Engineer: The target is a DUF4376 domain-containing protein from Parabacteroides: MELTLKDRVLILNNVLPMYDSRKNIGLKISVTDKIKLSDTEQKDIVTTPVGNGEFEVSFKTVDAMTGIKSFDFTDDELMYLKQRVDFIDRNGMFSAETIESYTKILDEPFVSADKQAEWNKAQGMDTEQ

The starting nanobody, numbered sequentially, is: QVQLQESGGGLVQAGGSLRLSCAASGRTDNVSTMGWFRQAPGKEREFVATIWLNLPITYYTDSVKGRFTISRDNAKNTVYLQMNSLKPDDTAVYYCAALSGASLSLRSSKSYNYWGQGTQVTVSS

A model of the two together, with the target as the first chain:
């Protein structure tokens, strides 16, 4: 799965929950260890003033926004990520800033055909008719 | 819903220290970010500090950098603001804020959908 720095930050802070079941926290830890930011990568996260003493989080370089690293998730990790993004969607928490990153997670194929069929069925994409 | 409860405010002499706490309760599983804002009399509410809970990256307004530290309790949904070297200009009502969901605009008050009632901090000269 190819992820930008922005994608990884959104997964780490917004997709992965602070609390979950013991099994799911194990999956969170495994995903976190794969995609956690290095000290150098953290320097690319910067605050930008927007007036009235307010500012936004931004990424320092175009490479931080568009730079891609490849990560291999197990099907169990990917299922967890998809379920978390689906929860965010069902609660109306997509935004223009996050929709590209979240859709990338939803669209990533499983390695196992059985797992892909399980996900498709849960989403009502069963082609059996 | 998320409920936020601030504590730790009070009266302190200039140069002194206070530690504010904010406990989050209720449906906290989707709280990604917590922060502190403050409002002095006759002024607009302004950003002080924010923390990303799962990626503990912190941001501060320039006037508090090096004096204030935001942190969290890993075992609880509690965020702290350690305020050192306090100045009379830090006098304000301090509000805890939480974001349930996702945003990259973490220092805008408009990004936060839950707020506490506030705690008064008064710094005398």
């Amino acid at each position: 799965m190819e992820l930008t720095l922005k994608d990884r930050v959104l997964i780490l802070n917004n997709v992965l929950p602070m609390y979950d079941s013991r099994k799911n926290i194990g999956l969170k830890i495994s995903v976190t260890d794969k995609i956690k930011l290095s000290d150098t990568e953290q320097k690319d996260i910067v605050t930008t003033p927007v007036g009235n003493g307010e500012f936004e989080v931004s990424f320092k370089t175009v490479d931080a926004m568009t730079g891609i690293k490849s990560f291999d998730f197990t099907d169990d990790e990917l299922m967890y990520l998809k379920q978390r993004v689906d929860f965010i969607d069902r609660n109306g928490m997509f935004s223009a800033e996050t929709i590209e990153s979240y859709t990338k997670i939803l669209d990533e194929p499983f390695v196992s055909a059985d797992k892909q069929a399980e996900w498709n069925k849960a989403q009502g994409m069963d082609t059996e008719q | 819903q998320v409920q936020l409860q601030e504590s730790g405010g009070g009266l302190v002499q200039a140069g002194g220290s206070l530690r504010l706490s904010c406990a989050a309760s209720g449906r906290t599983d989707n709280v990604s970010t917590m922060g502190w804002f403050r409002q002095a009399p006759g002024k607009e509410r302004e950003f002080v500090a924010t923390i990303w809970l799962n990626l503990p990256i912190t941001y501060y307004t320039d006037s508090v950098k090096g004096r204030f530290t935001i942190s969290r309790d890993n075992a609880k949904n509690t965020v702290y603001l350690q305020m050192n070297s306090l100045k009379p200009d830090d006098t304000a009502v301090y509000y805890c804020a939480a974001l349930s969901g996702a945003s990259l605009s973490l220092r805008s008050s408009k990004s936060y959908n839950y707020w506490g009632q506030g705690t008064q901090v008064t710094v005398s000269s």

Analyst: Every structure, and every gain, loss or tie in binding, is computed rather than measured.

Engineer: Do the nanobody mutations D29F and G101S increase binding, decrease it or leave it unchanged?

Analyst: They greatly decrease predicted binding. D29 in CDR1 only grazes target P17 and M18, and G101 in CDR3 grazes target N14 and M93. The mutant has no reliable placement, and such faint contacts don't explain the loss.

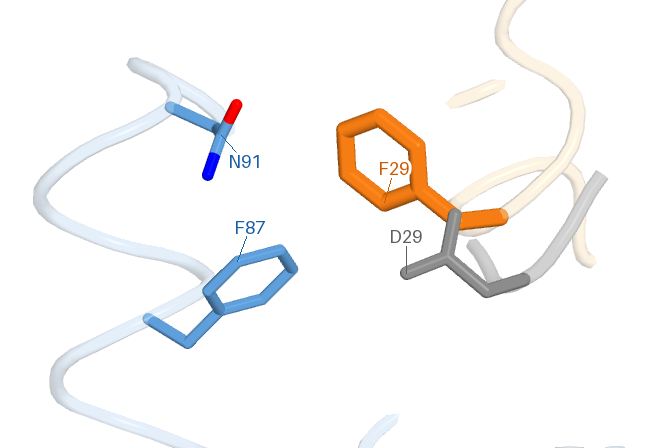
D29F near target F87 and N91, with the old side chain gray, the new one orange and target residues blue. Here and below, any dashes link polar atoms that lie close in one sampled model; the text counts only contacts that most of the models share.

Engineer: How does R27E with Y59Q compare with the running best?

Analyst: Its predicted affinity falls short. R27 hydrogen-bonds to target N91, while Y59 in CDR2 lies against target I45, T47 and V57. Reversing a charge and removing an aromatic ring could each hurt, but the mutant's position is uncertain.

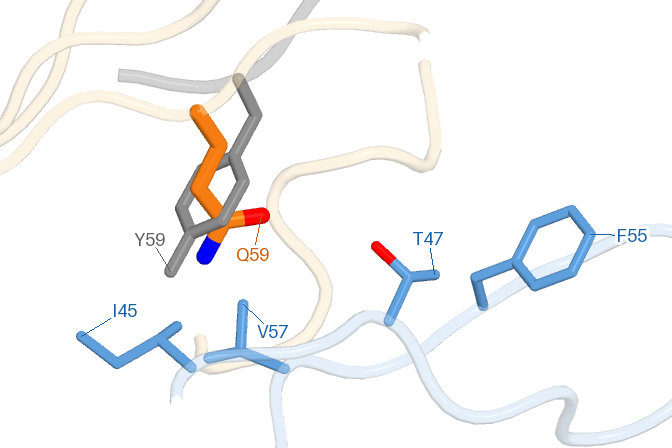
Y59Q beside target I45, T47, F55 and V57.

Engineer: How do S32T, S105R and R107F change affinity?

Analyst: They are predicted to lower it. S32 touches target N13, S105 hydrogen-bonds to target E56, and R107 rests on target T47 and F55, pairing backbones with the latter. No dependable complex emerges to show which change matters.

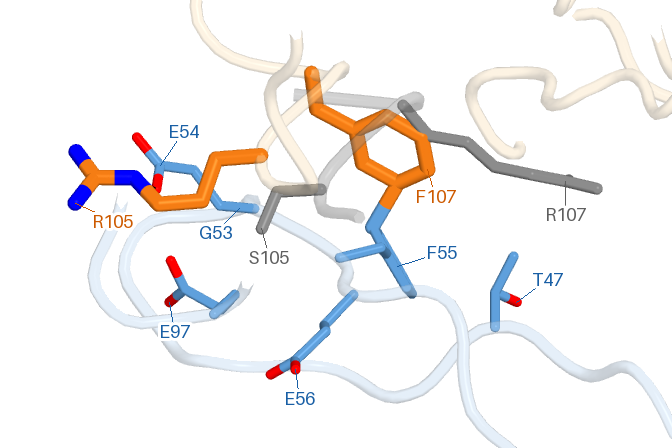
R107F and S105R near target T47, F55 and E56.

Engineer: Do G101Y and L104S help or hurt?

Analyst: They hurt badly in the prediction, leaving no trustworthy arrangement. L104 nestles against target K6, L10 and E97, and its backbone bonds to target V57 and E97. Serine would give up nonpolar surface there, while tyrosine may crowd the space around G101.

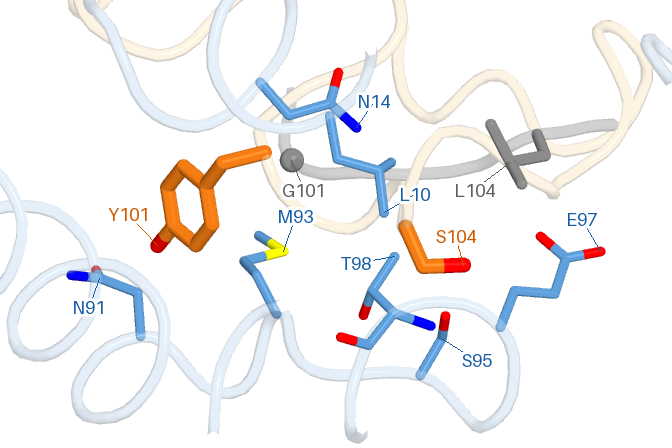
L104S and G101Y near target L10, N14, M93 and E97, with the mutant overlaid on the earlier design's pose.

Engineer: With R27Q and S103Y, does the nanobody hold on as well as before?

Analyst: No, its modelled hold is far weaker, with no convincing fit. Glutamine may not reach target N91 as R27 does, and tyrosine adds a large ring where S103 just brushes target E97.

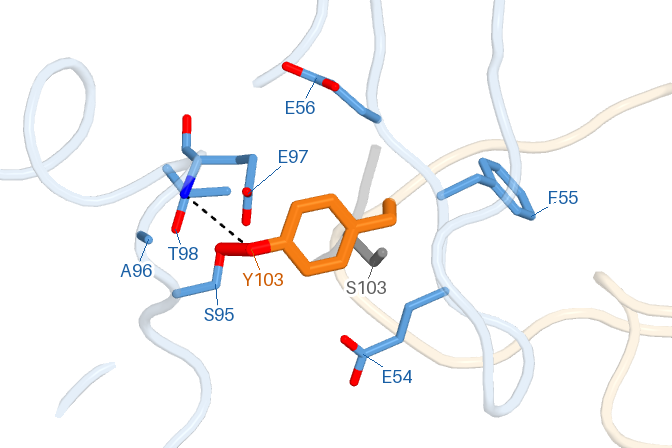
S103Y near target E56, S95 and E97.

Engineer: Might S32G with L104R bind more poorly?

Analyst: Yes, much poorer binding is expected. Glycine removes the side chain that meets target N13, and arginine brings positive charge toward target K6 and the nonpolar L10. Repulsion is plausible, though the new contacts can't be established.

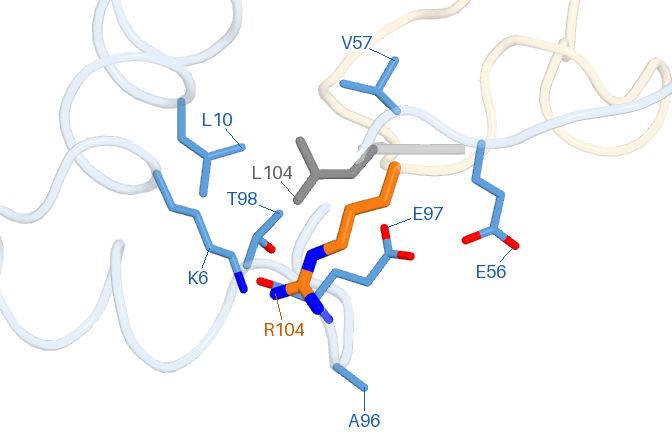
L104R near target K6, L10 and E97, with the mutant overlaid on the earlier design's pose.

Engineer: How would you classify the effect of R27L with A102I?

Analyst: As a large predicted decrease, with no credible binding geometry. Leucine cannot make R27's side-chain hydrogen bond to target N91, and branched isoleucine may be too big where A102 meets target N14.

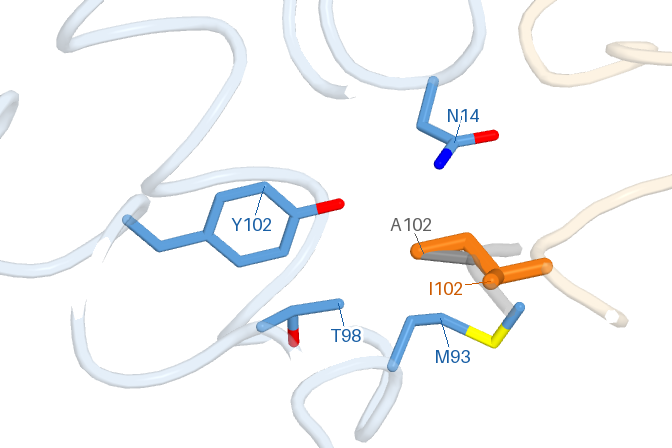
A102I near target N14, M93, T98 and Y102.

Engineer: Where does the mutant with N30F, N54R and A102G stand against the running best?

Analyst: It outperforms it in predicted affinity and takes its place. N30 only skims the target, whereas F30 settles against target F87, I88, N91 and M93, a largely hydrophobic patch suited to a ring. R54 trades asparagine's hydrogen bonds to target L16 and K28 for bonds to target N13, and also leans on target M18. G102 makes only light contacts, target N14 among them.

Elsewhere, nanobody S103 gains a hydrogen bond to target E97, and framework N77 loses one to target Y19. All three mutations carry forward, and none can be credited alone.

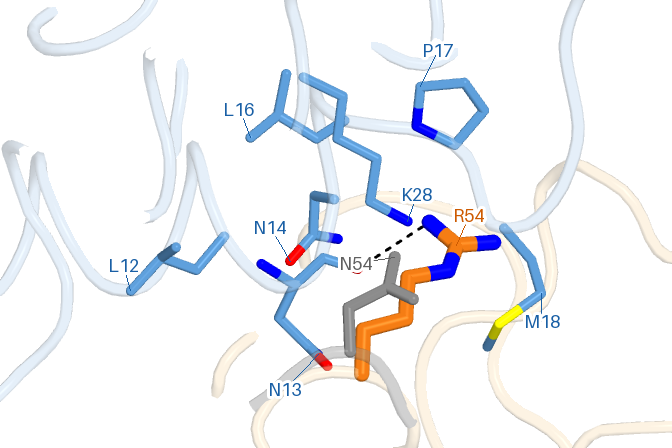
N54R near target N13, L16, M18 and K28.

Engineer: What do I57V and S105K do to affinity?

Analyst: They probably leave it about unchanged, by the prediction, and aren't kept. The shorter V57 still reaches target Q42. K105 lies against target E56, replacing serine's hydrogen bond to the target F55 backbone. Nanobody N74 gains contact with target M18, while L53 loses its bond to target N13, so the changes may offset each other.

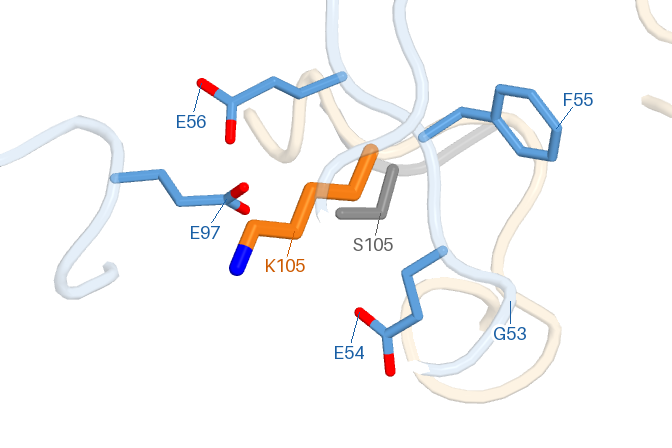
S105K beside target F55 and E56.

Engineer: Do R54M and L104I help or hurt?

Analyst: Neither, as modelled, so the running best stays. M54 loses arginine's side-chain hydrogen bond to target N13, but retains the backbone bond and the packing against target N13 and M18. That suggests a long side chain serves here without a charge. I104 loses target L10 but keeps target K6 and E97.

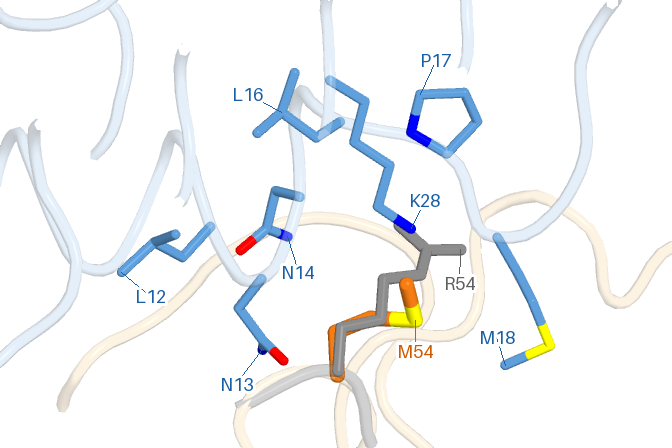
R54M near target N13 and M18.

Engineer: Does L104I with S105T hold the target as well as before?

Analyst: Yes, about as well in the prediction, and it isn't adopted. I104 again loses target L10, this time touching target V57 alongside K6. T105 rests against target F55 instead of hydrogen-bonding to it, and nanobody L53 loses its bond to target N13. Isoleucine seems a workable hydrophobic substitute at 104.

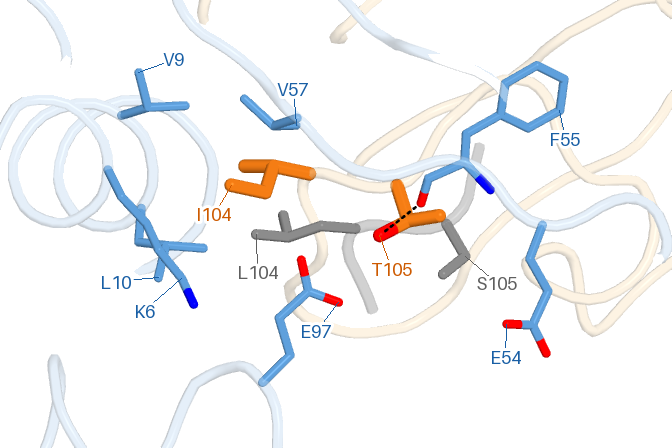
L104I and S105T near target K6, L10, F55 and V57.

Engineer: Might S103T with R107G bind more poorly?

Analyst: No, it is expected to bind better, and becomes the running best. T103 preserves the hydrogen bond to target E97. R107 has no consistent contact by this stage, whereas G107 pairs its backbone with target F55. Dropping an idle side chain may let CDR3 settle along that strand, though threonine could contribute too. Nanobody L55 also gains contacts with target V9 and N13, and Y59 with target V57.

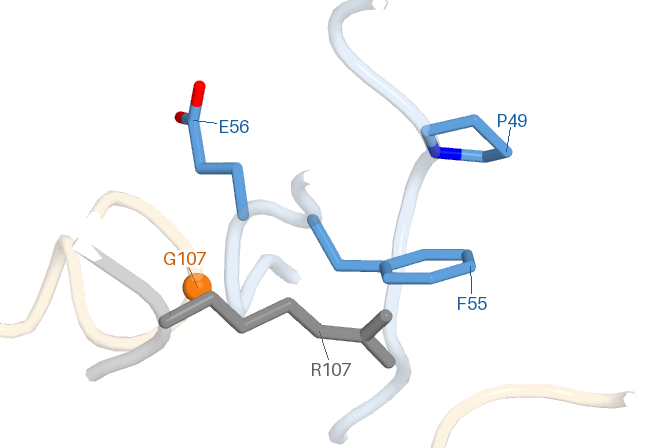
R107G near target P49, F55 and E56.

Engineer: Is binding increased, decreased or unchanged with D29L, T103S and L106A?

Analyst: Essentially unchanged in the prediction, so none is kept. L29 sits more firmly against target F87 than aspartate does, and S103 still bonds to target E97. A106 nearly loses leucine's contact with target V57, and nanobody L55 loses its packing against target V9 and its bond to target N13. Gains and losses may cancel.

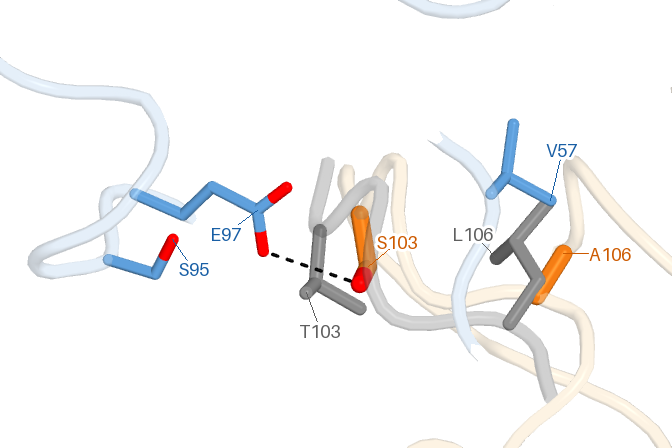
T103S and L106A near target V57, S95 and E97.

Engineer: How does W52M with L55I compare with the running best?

Analyst: It comes out ahead in predicted affinity, and both mutations carry forward. M52 keeps tryptophan's contacts with target V9 and N13 but gives up target I45 and V57. I55 stays against target L12 and N13, losing target V9 and the backbone bond to N13. Nanobody L104 also loses its bond to target E97. These losses don't explain the gain, though flexible methionine may fit the helix more comfortably.

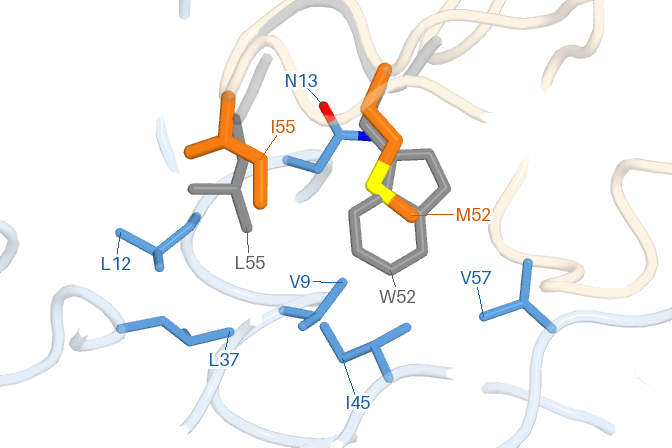
L55I and W52M near target V9, L12, N13, I45 and V57.

Engineer: How do I55E, G107Y and S108G change affinity?

Analyst: They are predicted to lower it sharply and are discarded. E55 loses contact with target N13 and puts a charge against the nonpolar target L12. G108 loses serine's hydrogen bond to target E54. Both Y107 and G108 keep their backbone bonds with target F55, so side chains seem the likelier cause, though none is isolated.

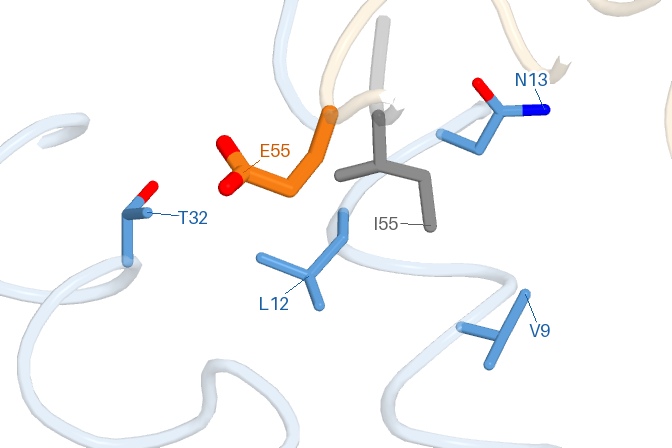
I55E near target V9, L12 and N13.

Engineer: Which design is best overall?

Analyst: The one carrying N30F, W52M, N54R, L55I, A102G, S103T and R107G. Its predicted binding is far better than the starting nanobody's, with moderate confidence in the interface. Its sequence is: QVQLQESGGGLVQAGGSLRLSCAASGRTDFVSTMGWFRQAPGKEREFVATIMLRIPITYYTDSVKGRFTISRDNAKNTVYLQMNSLKPDDTAVYYCAALSGGTLSLGSSKSYNYWGQGTQVTVSS

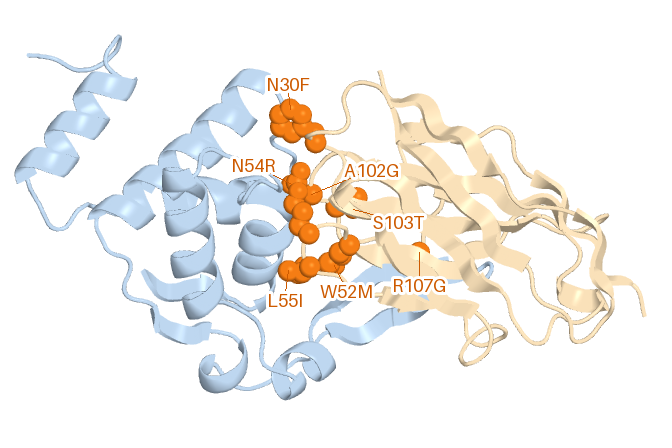
The final complex, with the target pale blue, the nanobody pale orange and side chains that differ from the start as orange spheres.

Engineer: What does this target want from a binder?

Analyst: The predictions favor an aromatic at nanobody position 30 for the patch around target F87 and M93, with R27 reaching target N91. In CDR2, they favor nonpolar side chains at 52 and 55 against the helix bearing target V9, L12 and N13, a long one at 54, and Y59 across the target's strands.

In CDR3, they favor backbone pairing with target F55 and V57, leucine or isoleucine at 104, and glycines at 101, 102 and 107. Small hydroxyl side chains suit 103, facing target E97, and 108 and 109, facing target E54.

They disfavor replacing R27 or Y59, adding bulk at 101 to 103, polar or charged side chains at 104, and an acid at 55. Each of those appears only alongside other mutations, so each warning is an inference.